# Side-chain swaps in a minibinder against a DUF2948 protein

The target was a DUF2948 domain-containing protein from Rhodobacterales.

Target sequence: MSPKNSTEKPSVEERLLASIDLIDASKACALLRIETDDPEGAMQAMGRDDAIIILVQNGRTRLRLFQFDTANNRVFDVVRAILQVRPPHISNLRMVYWMAREHVDFGCAPAQRFGNDDAAIVAAFRRYIDAVYHGRSRQKRNRRPNPTFQRAF

Starting binder sequence: MLTEEEKEKLREAMRRVLKIIEKYTGEEINKEDVIDIVFDEDKSLERVILTFISIALFYLKSKEQ

Predicted complex (target, then binder):
């Protein structure tokens, strides 16, 4: 029997876009069973409470799907645990990238182990932020801003 | 393996691309944060480029309204 009618391979662009599993605030509220007439406000409030990681695109809330324990209509507990130890200089974008990239301790992305290896994931994140903090802080302290006068005409 | 000189050239090119994306989308981008993510570990050139493109596409998709 021939393969189904999928003879065309997805383009590189299509594969890259599919690797970004973003949902909007309305879908996130549906996954969490939150009934609201203001899904954007509800998700922004959760982000401010360190209960979920929010990304913003053109003023709109976007969320990575891997944060959601959809079988239980909640955010995975490890997400909140990671947010509680995140230093203020680590951005939301950097955190979702770290969660989605392969990590040697797990042989896969940490996000694929949410709900199963939570303590090990938090420990790996602590080691990661320690390395970033020390390298980044030392380098930034050695730089001096330079005023510029390049306005001409 | 990328040399430090090659990494610095890539960082400068990426800053220029991100500046164009900022103007195109109207959204402010923390360009140094993006660059730090791209170079967060030693990567082949291919992985550096794929990482940067995925982040750039994240910002560019915001113009679809």
């Amino acid at each position: 029997m021939s393969p189904k009618n999928s003879t065309e391979k997805p383009s590189v662009e299509e594969r890259l876009l599919a690797s970004i599993d973003l949902i909007d605030a309305s879908k996130a509220c549906a996954l969490l069973r939150i009934e609201t007439d203001d899904p954007e406000g509800a998700m922004q409030a959760m982000g401010r409470d360190d209960a979920i990681i929010i990304l913003v695109q053109n003023g709109r809330t976007r969320l990575r799907l891997f944060q959601f324990d959809t079988a239980n209509n909640r955010v995975f507990d490890v997400v909140r645990a990671i947010l509680q130890v995140r230093p203020p200089h680590i951005s939301n974008l950097r955190m979702v990238y770290w969660m989605a990239r392969e990590h040697v301790d797990f042989g896969c992305a940490p996000a694929q182990r949410f709900g199963n290896d939570d303590a090990a994931i938090v420990a790996a994140f602590r080691r990661y932020i320690d390395a970033v903090y020390h390298g980044r802080s030392r380098q930034k302290r050695n730089r001096r801003p330079n005023p510029t006068f390049q306005r001409a005409f | 393996m990328l040399t430090e000189e090659e990494k610095e050239k890539l960082r400068e090119a990426m800053r220029r691309v991100l500046k164009i994306i900022e103007k195109y989308t109207g959204e402010e981008i923390n360009k140094e944060d993006v660059i730090d993510i791209v170079f967060d570990e030693d990567k082949s050139l291919e992985r550096v480029i794929l990482t940067f493109i995925s982040i750039a596409l994240f910002y560019l998709k915001s113009k679809e309204q």

All structures and outcomes were computed predictions, and none was confirmed by experiment.

## Trial 1. I53L

I53, in the binder's third helix, only grazed target L16. The I53L variant's affinity was estimated to be higher than that of the starting design, making it the new baseline. Leucine packed against L16, probably because branching farther from the backbone improved its reach. Elsewhere, binder E46 gained a salt bridge to target R15, and binder S54 a hydrogen bond to target S19.

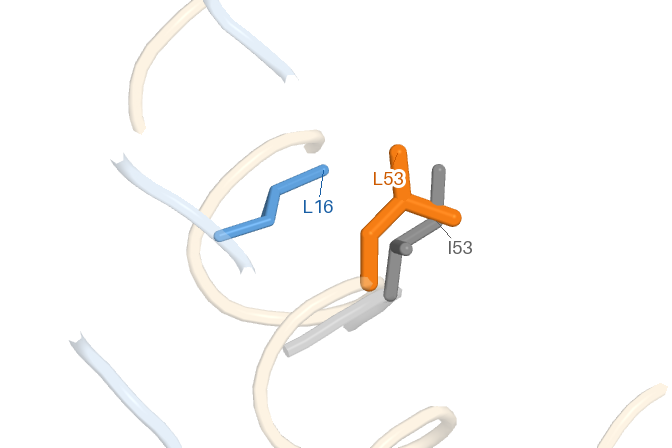
I53L beside target L16, with the old side chain gray, the new one orange and the target blue. These views use one predicted model apiece and draw its polar contacts as dashes; the discussion ignores those that don't recur across predictions.

## Trial 2. D40M, S54F and Q65Y

Binder loop residue D40 formed salt bridges with target R94 and R101 and a hydrogen bond with Y128. Binder S54 hydrogen-bonded to target S19 and Y97, and binder Q65 to target R60 and R62. Following D40M, S54F and Q65Y, predicted affinity decreased sharply from the baseline. No reliable binding pose emerged, plausibly because the greasier replacements could not sustain these polar bonds.

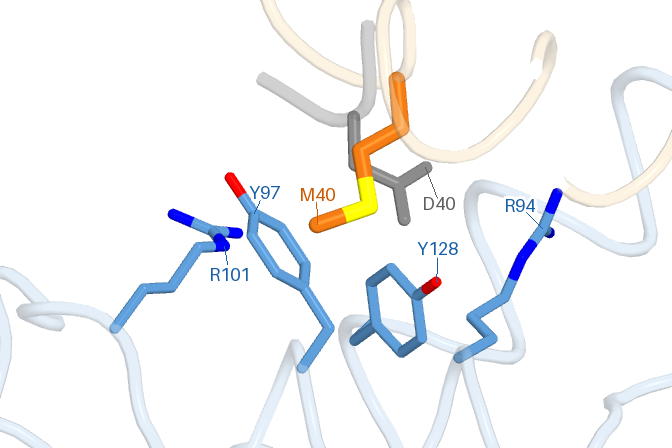
D40M with target R94, Y97, R101 and Y128.

## Trial 3. D40E, F58D and K61L

Besides the arginine-binding D40, these swaps changed two helix 3 residues: F58, nestled against target L22, L55, Q57 and L93, and K61, resting on target I20. The variant showed much poorer predicted binding. It could not be placed with confidence. Putting a charge in the phenylalanine's largely hydrophobic site was a likely cause, though not an isolated one.

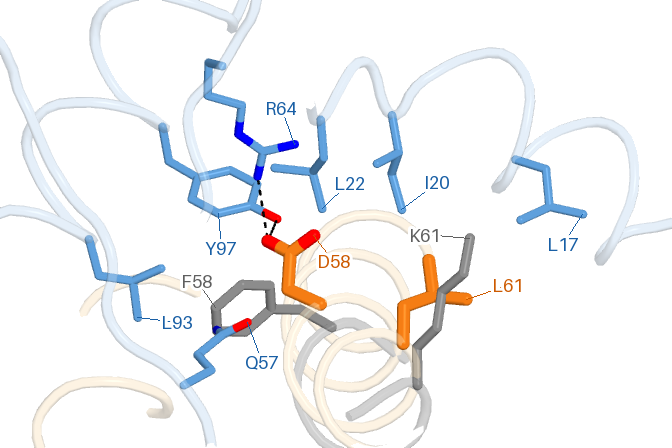
F58D and K61L near target I20, L22, Q57 and L93.

## Trial 4. N30D

Binder loop residue N30 had no lasting contact with the target. With N30D, the binder was predicted to outperform the baseline, and the swap was kept. Aspartate made no stable contact either, so the contacts did not explain the gain.

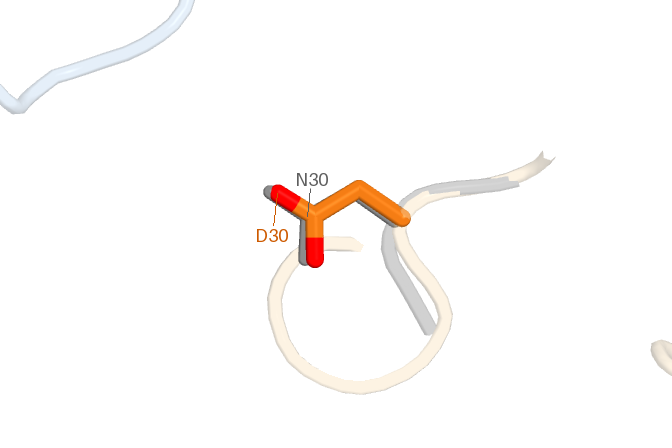
N30D, with no target residue close enough to draw.

## Trial 5. I55W

I55, in binder helix 3, lay against target Y97. The I55W variant's affinity was estimated to be far below the baseline's. No dependable pose was found, suggesting too little room for tryptophan beside Y97.

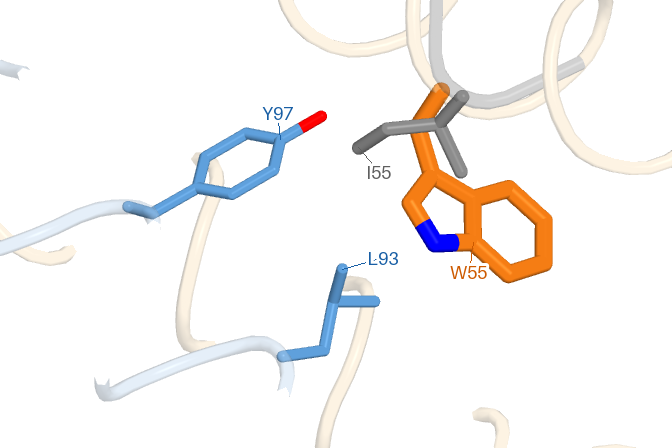
I55W with target L93 and Y97.

## Trial 6. S54W, F58L and S62Q

Along binder helix 3, S54 bonded to target S19 and Y97, F58 filled its hydrophobic site, and S62 touched target Q57 and N58. Following these swaps, computed affinity fell steeply from the baseline. Tryptophan traded the serine's hydrogen bonds for packing against target I20, while leucine no longer reached target L55 or L93. Glutamine retained both neighbours, so the first two swaps were the likelier causes.

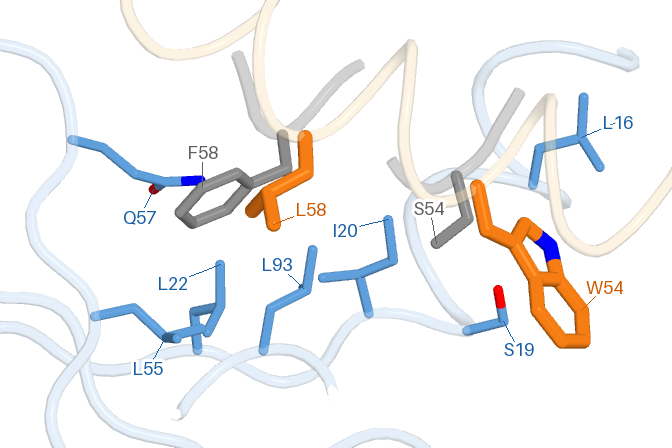
F58L and S54W near target S19, I20, L22, L55 and L93.

## Trial 7. R47E, F58I and Q65M

Binder R47, in helix 3, paired with target E102, F58 occupied the hydrophobic site, and terminal Q65 brushed target R60. The triple variant showed poorer predicted binding. In a shifted pose, glutamate paired with target R101, which lost its bridge to binder D40. Isoleucine retained only target L22. These losses apparently outweighed methionine's new packing around target I23.

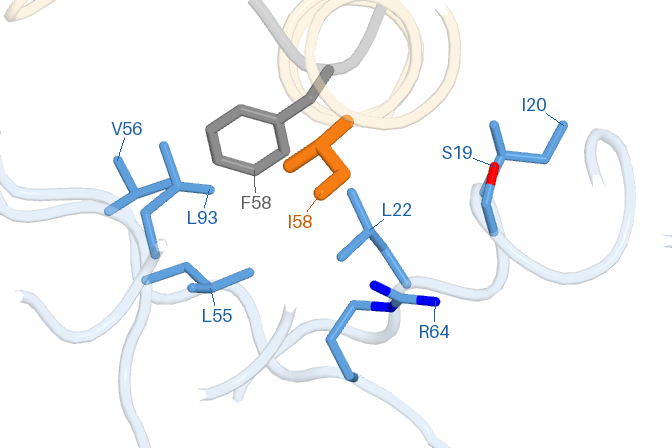
F58I near target L22, L55 and L93.

## Trial 8. D40Q, L50Y and I55Y

Binder D40 bridged the two target arginines, while L50 and I55 in helix 3 leaned on target L16 and Y97, respectively. With all three swapped, the binder was predicted to underperform the baseline by a wide margin. Its placement became uncertain, perhaps through lost charge, crowding by the tyrosines, or both.

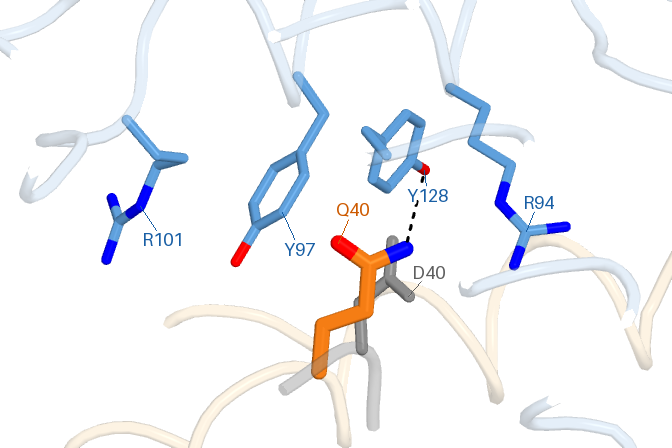
D40Q with target R94, Y97, R101 and Y128.

## Trial 9. L57W

L57, in binder helix 3, packed against target L16 and I20. The L57W variant's affinity was estimated to be lower than the baseline's. Tryptophan kept target I20 but exchanged L16 for E13 and L17, suggesting that the broad ring fitted this patch less snugly.

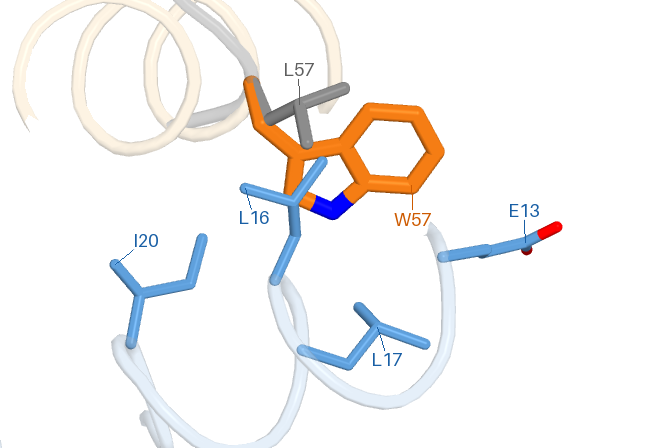
L57W with target E13, L16, L17 and I20.

## Trial 10. E27Q, I37E and Q65W

Binder loop residue E27 bonded to the backbone of target N58, and binder Q65 grazed target R60. In binder helix 2, I37 sat against target L93, R94 and Y97. Following the swaps, predicted affinity dropped far below the baseline. Binder E37 gained salt bridges to target R94 and R101 but lost L93. Hydrophobic packing may have mattered more than extra charge pairs, although E27Q also lost its hydrogen bond.

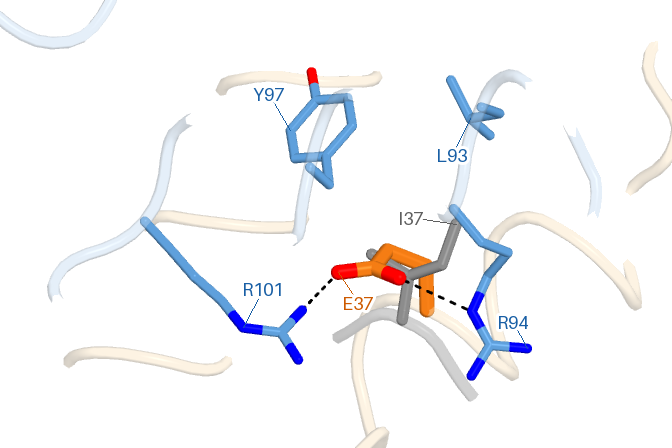
I37E with target L93, R94, Y97 and R101.

## Trial 11. E46G

E46, early in binder helix 3, formed a salt bridge with target R15. The E46G variant showed much poorer modelled binding. The bridge vanished, as did the bond from binder S54 to target S19. Besides removing the charge, flexible glycine may have loosened the helix.

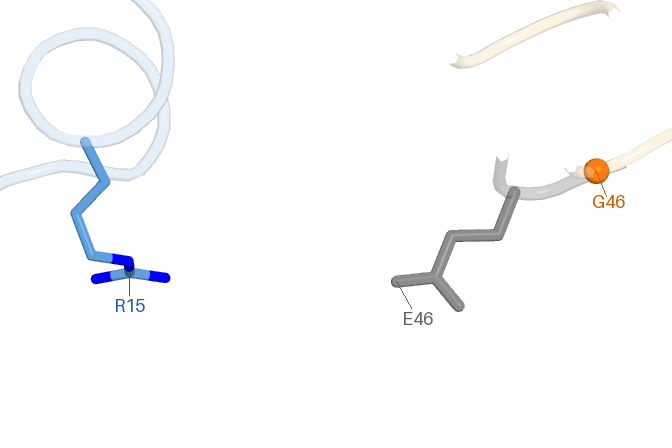
E46G beside target R15.

## Trial 12. D33E

D33, in binder helix 2, hydrogen-bonded to target S91. With D33E, the binder was predicted to underperform the baseline. Glutamate kept that bond and added a salt bridge to target R94, so its own contacts did not explain the decline. Repulsion between binder R47 and target R15, now close together, may have contributed.

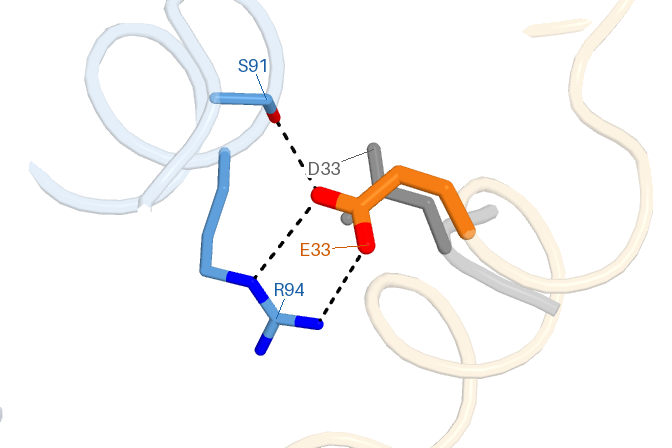
D33E with target S91 and R94.

## Trial 13. E27N, L53Y and F58M

Binder E27 bonded to target N58, binder L53 touched target L16, and binder F58 filled the hydrophobic site. The variant's affinity was estimated to be far lower than the baseline's. Asparagine and tyrosine kept those partners, but methionine lost target Q57. The pose moved, breaking polar links to target R101 and S19, perhaps because the reshaped helix face seated differently.

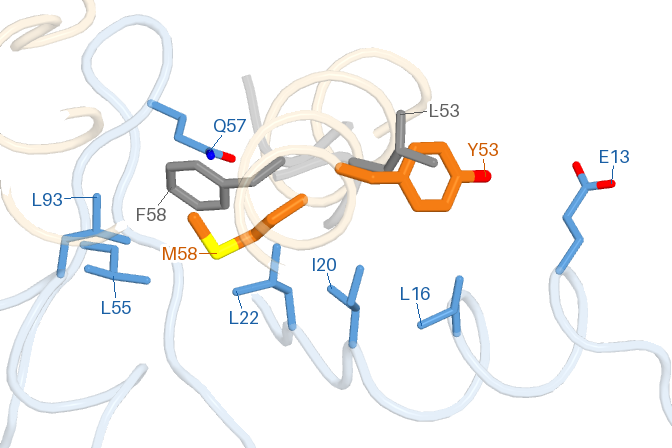
F58M and L53Y near target L16, L22, L55, Q57 and L93.

## Trial 14. I35V, K43Q and S62G

Binder I35, in helix 2, had no stable target contact, loop residue K43 lay near the similarly charged target R101, and binder S62 touched target Q57 and N58. Following these swaps, predicted affinity increased over the baseline, and all three were kept. Glutamine packed against R101, glycine made a backbone hydrogen bond to N58, and valine stayed out of contact. Relief of charge repulsion was a plausible, unisolated contributor.

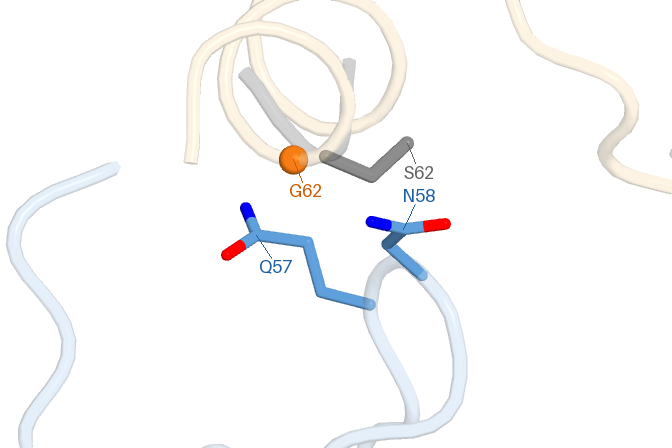
S62G with target Q57 and N58.

## Trial 15. R11K, E27Q and S44T

Binder R11 in helix 1 and S44 in a loop lacked persistent target contacts, whereas E27 touched target N58 and bonded to its backbone. The variant showed essentially unchanged predicted binding and was not adopted. Glutamine preserved both interactions, suggesting that they needed no charge, and the other two positions remained unengaged.

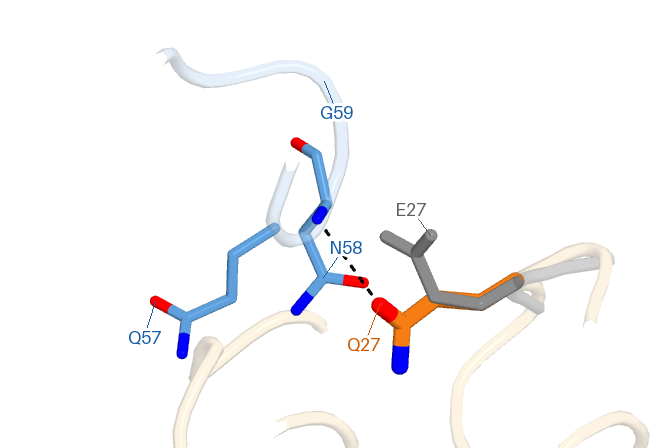
E27Q with target Q57, N58 and G59.

## Trial 16. E12K, Q43Y and L50E

Binder E12, in helix 1, had no regular target partner, while Q43 and L50 rested on target R101 and L16, respectively. With these swaps, the binder was predicted to outperform the baseline and replaced it. Tyrosine stayed against R101, and lysine made no lasting contact. Glutamate packed against target V12 and L16 and formed a salt bridge with R15. Its nonpolar stem and charged tip may have suited this mixed surface, though it was never tried alone.

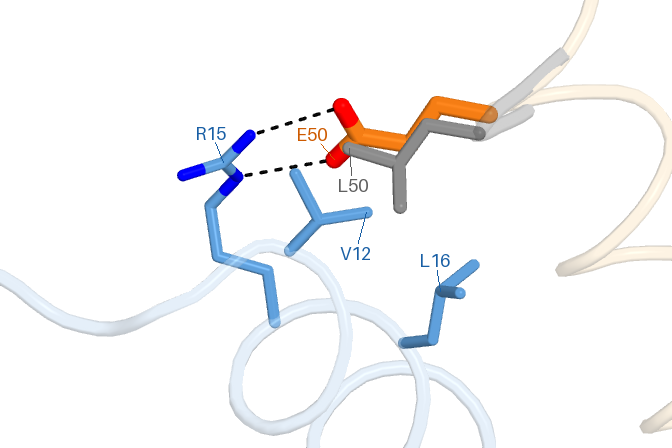
L50E with target V12, R15 and L16.

## Trial 17. D40E, Y43N and K61G

Binder D40 engaged target R94, R101 and Y128, while binder Y43 and K61 lay against target R101 and I20, respectively. The variant's affinity was estimated to be much lower than the baseline's. Glutamate preserved the aspartate's contacts, but the pose shifted, asparagine left R101 and glycine left I20. Lost packing and the longer acid could each have contributed.

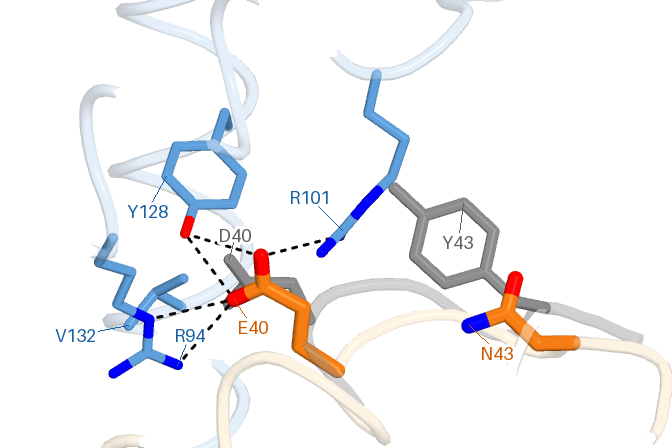
D40E and Y43N with target R94, R101, Y128 and V132.

## Trial 18. E27N, D40Y and Y43L

In the binder's loops, E27 touched target N58, D40 held both arginines, and Y43 leaned on target R101. Following the swaps, computed affinity decreased greatly from the baseline. Binder Y40 packed against target Y128 and V132 without salt bridges, and leucine scarcely reached R101. New bridges from binder D33 and D36 to target R94 apparently could not compensate.

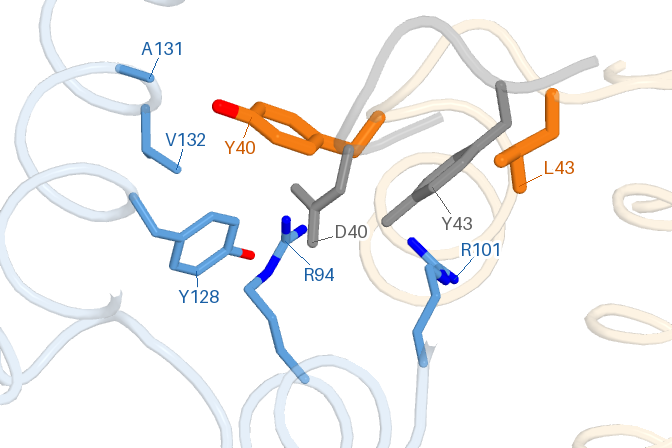
D40Y and Y43L near target R94, R101, Y128 and V132.

## Trial 19. D33S, S54H and Q65E

Binder D33 bonded to target S91, binder S54 bonded to target S19 and Y97, and binder Q65 skimmed target R60. The variant showed far poorer predicted binding. The hydrogen bonds survived, while the terminal glutamate found no partner. The pose moved, and histidine reached target L16 and I20 as binder L57 lost I20, suggesting crowding by the larger ring.

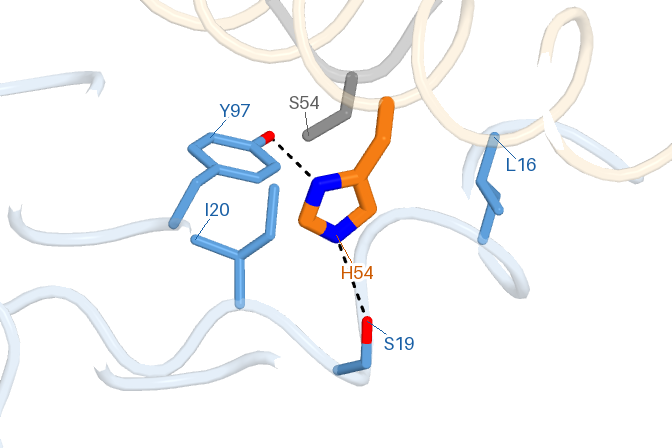
S54H with target L16, S19, I20 and Y97.

## What the target wants from a binder

The best design came from trial 16 and carried E12K, N30D, I35V, K43Y, L50E, I53L and S62G. It had a confidently modelled interface and was predicted to bind far better than the start.

Final binder sequence: MLTEEEKEKLRKAMRRVLKIIEKYTGEEIDKEDVVDIVFDEDYSLERVIETFLSIALFYLKGKEQ

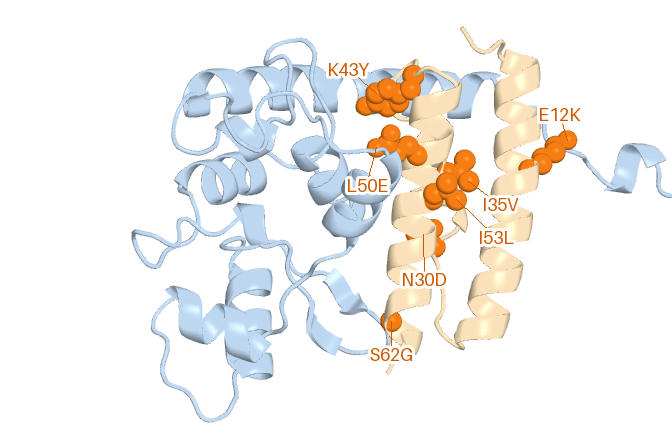
The final complex, with the target pale blue, the binder pale orange and side chains changed from the start as orange spheres.

Along binder helix 3, the predictions favored acids at 46 and 50 near target R15, leucines at 53 and 57 against target L16 and I20, a small polar serine at 54, and isoleucine at 55 beside target Y97. They also favored phenylalanine at 58, against target L22, L55 and Q57, and accommodated glycine at 62. Beyond that helix, they favored hydrophobic I37, short aspartates at 33 and 40, and an uncharged residue at 43 beside target R101. The evidence for binder positions 37, 40, 43, 50, 54, 58 and 62 came only from combined swaps.

The predictions disfavored bulky rings at binder positions 54, 55 and 57, glycine at 46, and every variant that replaced D40 or F58. Extra salt bridges did not reliably improve predicted binding, and the favored designs preserved the existing hydrophobic packing alongside their charge pairs.